Researcher: Which surface does this antibody Fv cover on ClpS, the bacterial adapter protein of the ATP-dependent Clp protease?

The target sequence is: MAAETLTLPKKKTDTRPKDDVKKQPPYHVILLNDDDHTFDYVIHMMQTLFGYPREKGYQIALEVHTKGRAIVLTTTKEHAELKRDQIHAFGPDPLLPRSKGSMSAVIEPAE

The starting design is: VH: EVQLVESGGGLVQPGGSLRLSCAASGFTSEYDIIVWVRQAPGKGLEWVAFIILYGGNTYYADTMKGRFTISRDNSKNTLYLQMNSLRAEDTAVYYCTRSPATVYQLLVWGQGTLVTVSS VL: DIQMTQSPSSLSASVGDRVTITCSASSSVNNVYWYQQKPGKSPKPWIYRTSNLESGVPSRFSGSGSGTDFTLTISSLQPEDFATYYCQHYYNGKYTFGQGTKVEIK

Folding the sequences together gives this model.
Amino acid sequence: MAAETLTLPKKKTDTRPKDDVKKQPPYHVILLNDDDHTFDYVIHMMQTLFGYPREKGYQIALEVHTKGRAIVLTTTKEHAELKRDQIHAFGPDPLLPRSKGSMSAVIEPAE
Amino acid sequence: EVQLVESGGGLVQPGGSLRLSCAASGFTSEYDIIVWVRQAPGKGLEWVAFIILYGGNTYYADTMKGRFTISRDNSKNTLYLQMNSLRAEDTAVYYCTRSPATVYQLLVWGQGTLVTVSS
Amino acid sequence: DIQMTQSPSSLSASVGDRVTITCSASSSVNNVYWYQQKPGKSPKPWIYRTSNLESGVPSRFSGSGSGTDFTLTISSLQPEDFATYYCQHYYNGKYTFGQGTKVEIK
């Protein structure tokens, strides 16, 4: 395409759209530990919401346990928002009577 | 509804060995964590070791590392704490505990087994 | 490694008194967990994640705190509250307990 027009306002030969695509980075979906959900729950949620095999669900659960949080998906902003909302709607852990609701997740821009 | 029973405590001489057992009954999960905690007479609680049952990852308190080892049978319903090179300061009631893995609190406790290390 | 220090080591108080037990961490921690232990018995889970009462724990108990300073409070001490209370923290493969606080009824 033509380079940007720096000097003359001609026929509106468009400056190329900036190669800076507005810096739309992917987003991380981050699952947070809350002490109210078991590994069984986390693994099941990872399988149901993300289609992950059991071993990947286990590794995510282990990281949530050991570090308090884990990145479960890196994707577009809108998709990350959907997945965060699905996590927030997944419900209490039936294996843990004190569990009253869903786990928490946040999204963050990835570098 | 989960119940834990420790066994294998007793009197042993310094330098000796002892193997404690922790048996679970009732509803359990393969993802549970088993934590060993001890309490010397008249003293507070001290963490010894733990295992995450799925995958078998083990963790030990620094002062126990190299002397104590967690193992299990094929059924995974009984865990063992092998204690070697025992010292007088290892005298304590040893508890096993069981919790779901994302839970940091030690939820279910056995009644404990007494280990006495004395010449 | 994080050390957990409880204060006081023991206390005596009358039925009806407000009792406060503190747990101080050597560096900032996210949460602490409390246990009640009566003589000759195993510890019982009591308060989780700093401020949440375990099922069956009377509402006169409360937990609070953040950073390095955490408390367990009994608003009106009852005879059945005679016990030793322990705080606990977990991080990255390590469990740490406070040394305990013994509560005696006058």

Modeller: It covers an acidic loop around Asp35, helical surfaces bearing Phe39, Tyr58 and His65, and a loop containing Arg98. Numbering runs sequentially along each chain, without an antibody scheme. Binder residues carry VH or VL, and the rest belong to ClpS. All structures here are computed, as are the binding changes drawn from them, and none has been checked by experiment.

Researcher: With the starting design as the baseline, what does VH p.Glu30Ser do?

Modeller: Computed binding stays about level. VH Glu30, in CDR-H1, forms a salt bridge with Arg54, whereas serine finds no lasting partner. That bridge appears dispensable, and the baseline stands.

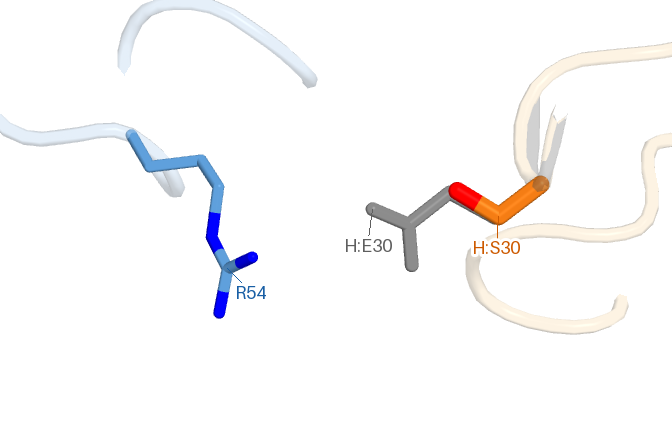
VH p.Glu30Ser beside ClpS Arg54, with the old side chain gray, the new one orange and the target blue. These views use one predicted model apiece and draw its polar contacts as dashes; the discussion ignores those that don't recur across predictions.

Researcher: What about VH p.Tyr54Arg + VL p.Arg49Tyr + VL p.Tyr90Leu?

Modeller: This variant comes out far behind in the prediction and is dropped. In the baseline, VH Tyr54 lies against Arg54 and Tyr58, VL Arg49 pairs with Asp36, and VL Tyr90 rests on His65. The variant cannot be placed reliably on ClpS, so there are no new contacts to explain the loss.

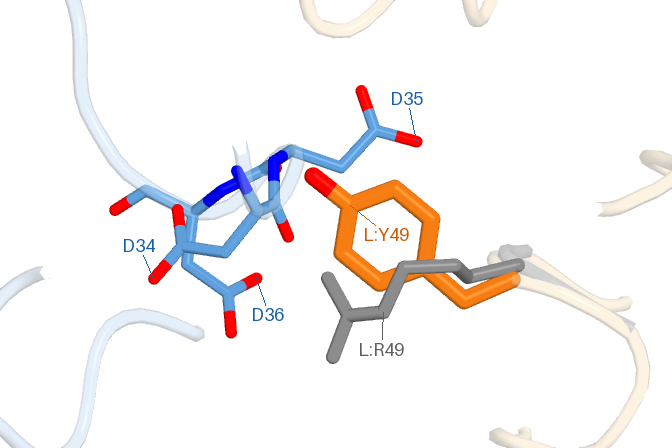
VL p.Arg49Tyr, overlaid on the earlier design's pose, near Asp34, Asp35 and Asp36.

Researcher: And VH p.Thr102Gly + VH p.Val103Leu, in CDR-H3?

Modeller: Computed binding goes up sharply, making this the baseline. Glycine gives up the threonine's contacts with Asn33, His37 and Phe39, and its backbone hydrogen-bonds to His65. Leucine settles against Leu96, which valine only grazes. Less crowding and a longer hydrophobic reach may both help.

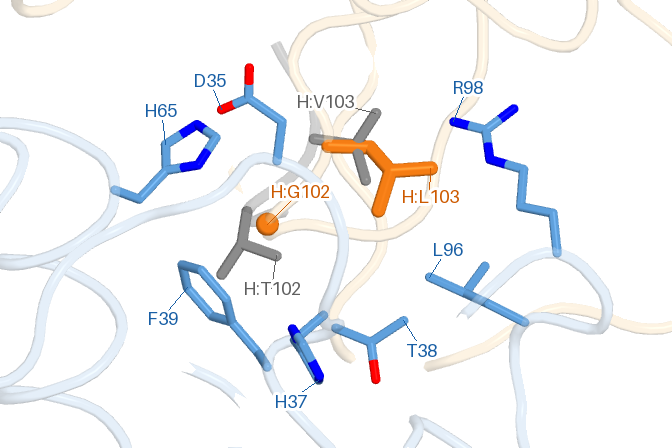
VH p.Thr102Gly + VH p.Val103Leu among His37, Phe39, His65 and Leu96.

Researcher: How does VH p.Gly102Asp + VL p.Tyr90Val fare?

Modeller: It is predicted to weaken binding greatly, so neither mutation stays. Aspartate presses against Thr38 and Phe39 and loses the backbone bond to His65, while valine in CDR-L3 loses the tyrosine's packing on His65. Either a partly buried charge or the missing ring could be costly.

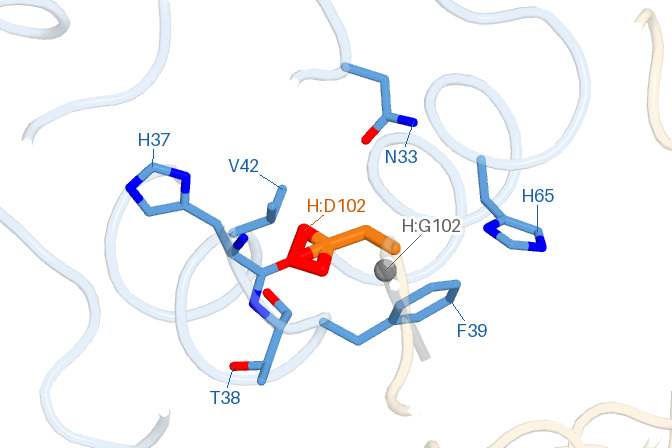
VH p.Gly102Asp with Thr38, Phe39 and His65.

Researcher: What happens with VH p.Tyr31Thr + VH p.Tyr54Gly?

Modeller: The prediction is about even, leaving the baseline in place. VH Tyr31 spans Phe39, Asp40, Ile43 and Tyr58, whereas threonine engages only Asp40. Glycine in CDR-H2 loses the hydrogen bond to Glu55 and most contact with Tyr58. New contacts, from VH Ile52 to Phe39 and VH Gly55 to Tyr58, may compensate.

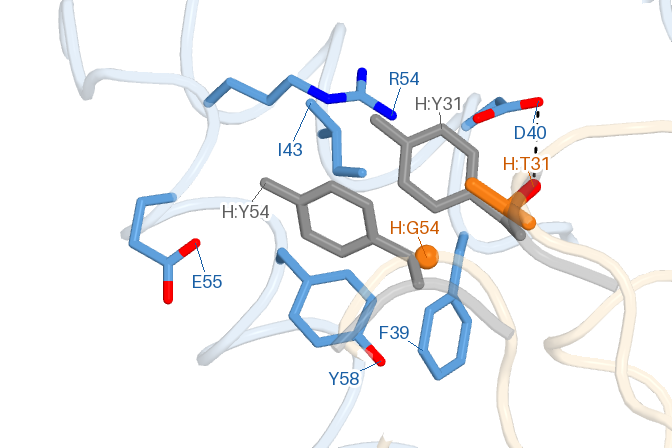
VH p.Tyr31Thr + VH p.Tyr54Gly near Phe39, Asp40, Glu55 and Tyr58.

Researcher: And VH p.Tyr31Ser + VH p.Tyr104Ser?

Modeller: Computed binding hardly moves, and the pair is not kept. VH Ser31 hydrogen-bonds to Asp40, and VH Ser104 trades the tyrosine's contacts with Asn33 and His65 for a hydrogen bond to Asp35. VL Tyr90 gains hydrogen bonds to His65, perhaps offsetting the lost rings.

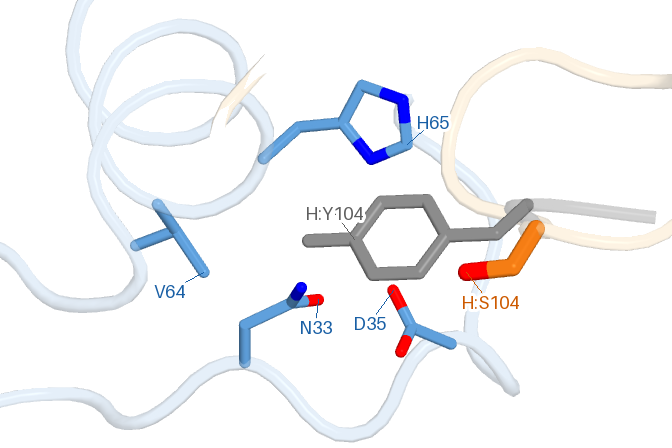
VH p.Tyr104Ser beside Asn33, Asp35 and His65.

Researcher: What does VH p.Tyr31Phe + VH p.Tyr59Phe do?

Modeller: It roughly ties in the prediction, so the baseline holds. VH Phe31 retains the packing but loses a hydrogen bond to Arg54, and VH Phe59 leans more firmly on Thr66. Neither hydroxyl seems essential.

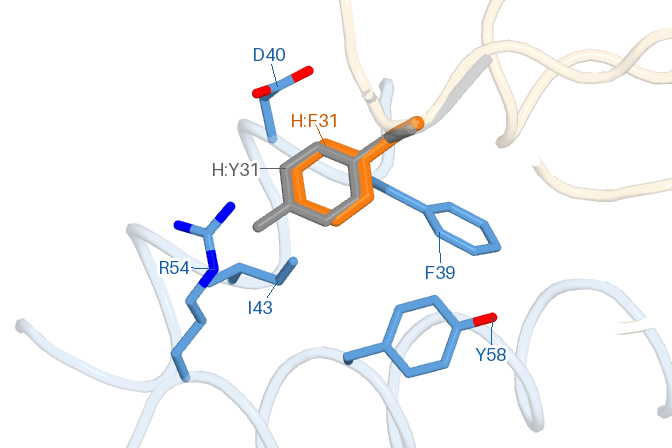
VH p.Tyr31Phe among Phe39, Asp40, Ile43, Arg54 and Tyr58.

Researcher: What about VH p.Leu103Asp?

Modeller: Computed binding goes down steeply, and leucine stays. Aspartate gains a salt bridge with Arg98 but abandons Leu96, and VH Gly102 and VH Tyr104 lose their hydrogen bonds to His65. The charge pair apparently cannot replace hydrophobic packing that helps seat the loop.

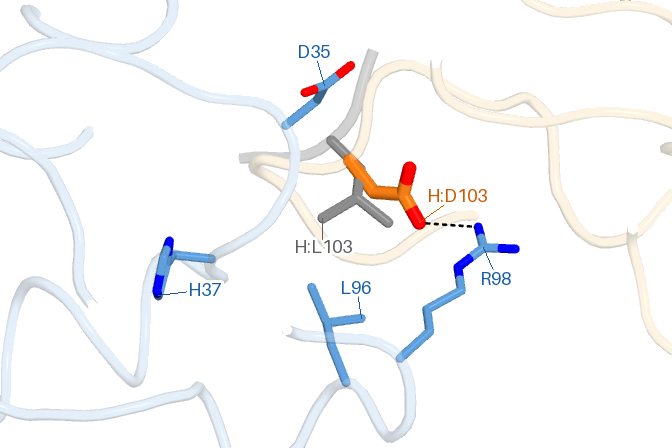
VH p.Leu103Asp with Leu96 and Arg98.

Researcher: And VH p.Ala101Gly?

Modeller: This comes out ahead in the prediction and becomes the baseline. Glycine preserves the main-chain hydrogen bond with Phe39 while shedding alanine's packing there, and some hydrogen bonds elsewhere disappear. The contacts do not explain the gain, though glycine might relieve strain in CDR-H3.

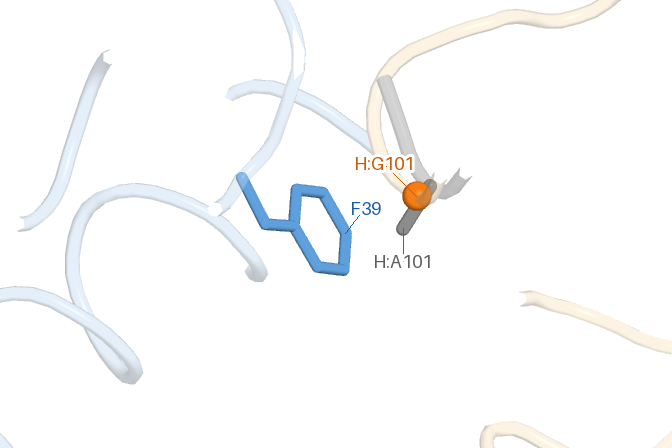
VH p.Ala101Gly beside Phe39.

Researcher: How does VH p.Gly101Ala + VH p.Leu103Val compare?

Modeller: It is predicted to weaken binding and is set aside. Alanine touches the Phe39 side of the interface again, and valine still reaches Leu96. Undoing the preceding glycine mutation could account for the decline, leaving valine's share unclear.

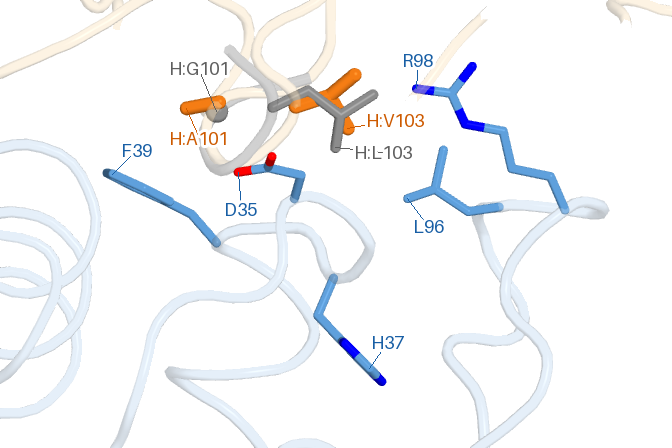
VH p.Gly101Ala + VH p.Leu103Val near Phe39, Leu96 and Arg98.

Researcher: What happens with VH p.Gly101Leu + VH p.Gly102Ser + VL p.Tyr90Phe?

Modeller: The variant falls far behind in the prediction and is discarded. VH Leu101 bonds through its backbone to His65 instead of Phe39, VH Ser102 moves against Phe39, and VL Phe90 adds Thr66 to its His65 contact. Larger side chains may displace the closely fitted CDR-H3 backbone.

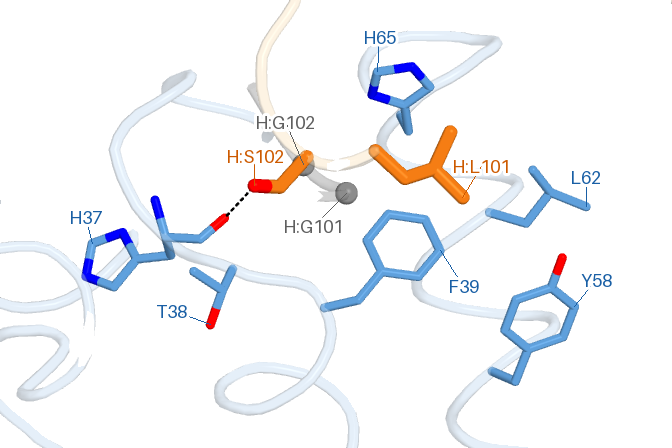
VH p.Gly101Leu + VH p.Gly102Ser among Thr38, Phe39 and His65.

Researcher: And VH p.Tyr31Leu + VH p.Gln105Asp + VL p.Gly93Ala?

Modeller: Together they are predicted to strengthen binding, and all enter the baseline. Leucine keeps the tyrosine's packing partners without its hydrogen bond to Arg54. Aspartate turns a hydrogen bond with Arg98 into a salt bridge, and alanine reaches Thr66 where glycine has no stable contact. Any of these could contribute.

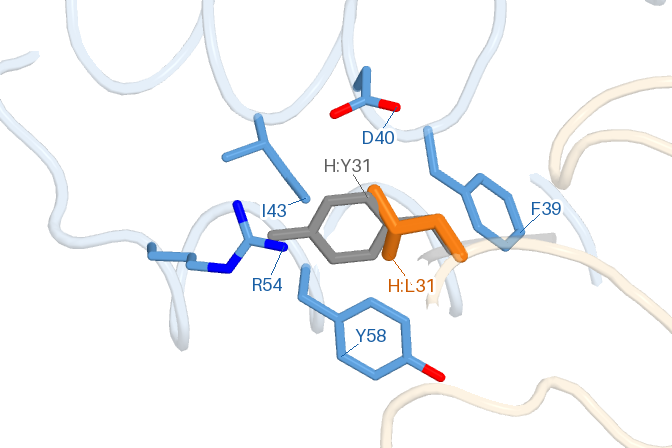
VH p.Tyr31Leu with Phe39, Asp40, Ile43, Arg54 and Tyr58.

Researcher: What about VH p.Gly102Ser + VH p.Tyr104Asn + VL p.Asn52Gly?

Modeller: Computed binding drops a long way, so the baseline remains. VH Asn104 holds only Asp35, where tyrosine also covers Asn33, Asp34 and His65. VH Ser102 and VL Gly52 lose their predecessors' faint contacts. VH Leu103 shifts from Leu96 and Arg98 to Phe39 and His65, suggesting an unfavorable rearrangement of the loop.

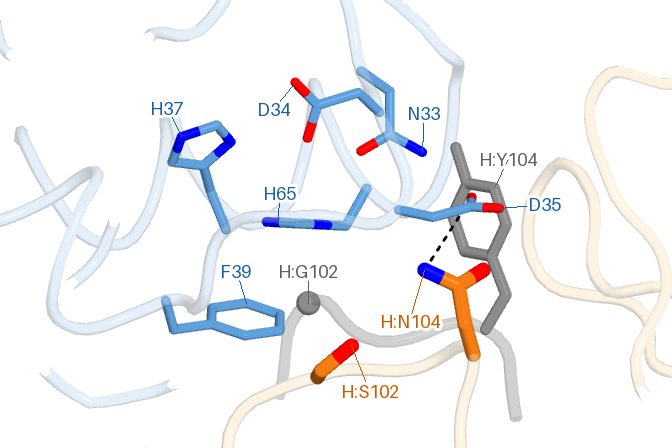
VH p.Gly102Ser + VH p.Tyr104Asn near Asn33, Asp35, Phe39 and His65.

Researcher: How does VH p.Leu103Thr + VL p.Arg49Ile fare?

Modeller: It comes out behind in the prediction and is not retained. Threonine keeps Leu96 but loses Arg98. In CDR-L2, isoleucine merely brushes Asp35 and Asp36, which form salt bridges with the arginine. Poorer charge pairing and reduced packing are both plausible causes.

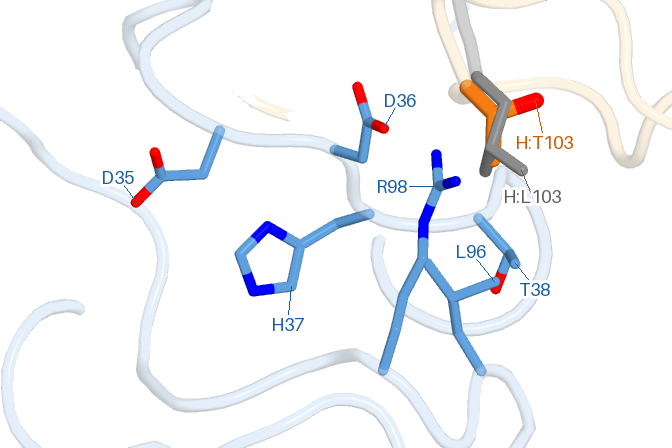
VH p.Leu103Thr beside Leu96 and Arg98.

Researcher: And VH p.Leu31Tyr + VL p.Tyr33Arg?

Modeller: Computed binding goes down, and the baseline is unchanged. VH Tyr31 covers the same residues as leucine, while arginine in CDR-L1 replaces a hydrogen bond to Asp35 with a salt bridge. Those contacts hardly explain the decline, though losses elsewhere, including VH Ile33 against Phe39, may matter.

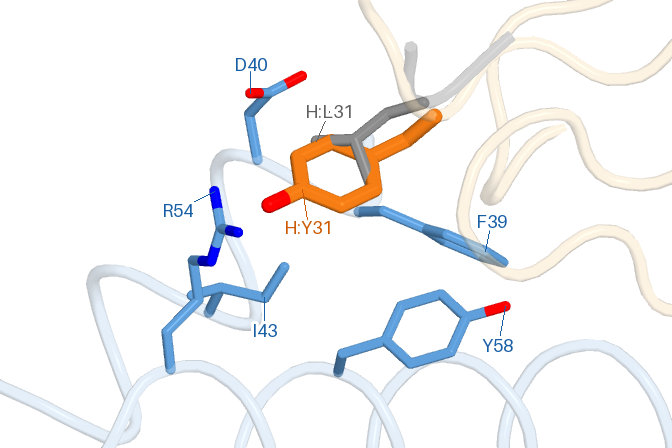
VH p.Leu31Tyr among Phe39, Asp40, Ile43 and Tyr58.

Researcher: What does VH p.Gly101Ile + VL p.Glu54Asp + VL p.Asn92Lys do?

Modeller: It is predicted to weaken binding severely and is dropped. Isoleucine keeps the backbone bond to Phe39 but presses on Phe39 and His65, apparently displacing VH Ile33 and VH Ile52. Lysine loses the asparagine's hydrogen bonds to the Lys67 and Gly68 backbone, and aspartate loses a marginal contact with Arg98. Their effects cannot be separated.

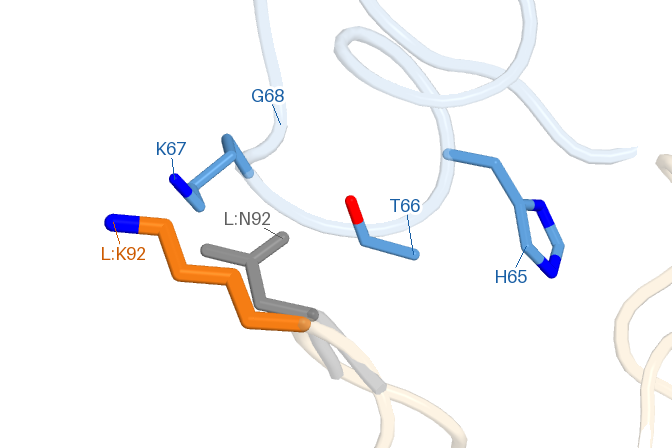
VL p.Asn92Lys with His65, Thr66, Lys67 and Gly68.

Researcher: Which design is best overall?

Modeller: It carries VH p.Tyr31Leu + VH p.Ala101Gly + VH p.Thr102Gly + VH p.Val103Leu + VH p.Gln105Asp + VL p.Gly93Ala. It comes out far ahead of the start in the prediction, with a confidently modelled interface.

Its sequence is: VH: EVQLVESGGGLVQPGGSLRLSCAASGFTSELDIIVWVRQAPGKGLEWVAFIILYGGNTYYADTMKGRFTISRDNSKNTLYLQMNSLRAEDTAVYYCTRSPGGLYDLLVWGQGTLVTVSS VL: DIQMTQSPSSLSASVGDRVTITCSASSSVNNVYWYQQKPGKSPKPWIYRTSNLESGVPSRFSGSGSGTDFTLTISSLQPEDFATYYCQHYYNAKYTFGQGTKVEIK

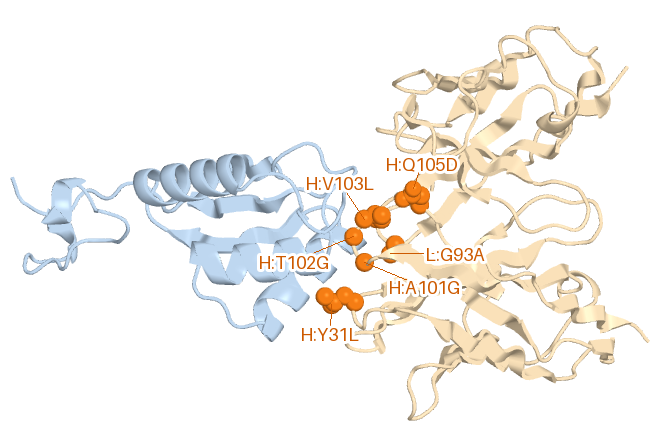
The whole final complex, with ClpS pale blue, the binder pale orange and side chains that differ from the start as orange spheres.

Researcher: What does this target want from a binder?

Modeller: The predictions favor a slim CDR-H3 next to Phe39 and a hydrophobic side chain on Leu96. Single mutations support glycine over alanine at VH 101 and leucine over aspartate at VH 103. Combined mutations also point to glycine at VH 102, aspartate at VH 105 facing Arg98, arginine at VL 49 facing Asp35 and Asp36, and alanine at VL 93 on Thr66.

The favored design also holds His65 with VL Tyr90 and VH Tyr104, and the nearby backbone with VL Asn92. Leucine suits VH 31, although that position tolerates varied side chains.

The predictions argue against bulk at VH 101 or VH 102, and against trading hydrophobic packing at VH 103 for a salt bridge. Every variant that replaces VL Arg49 or VL Tyr90 also falls behind in the prediction, though always alongside other mutations.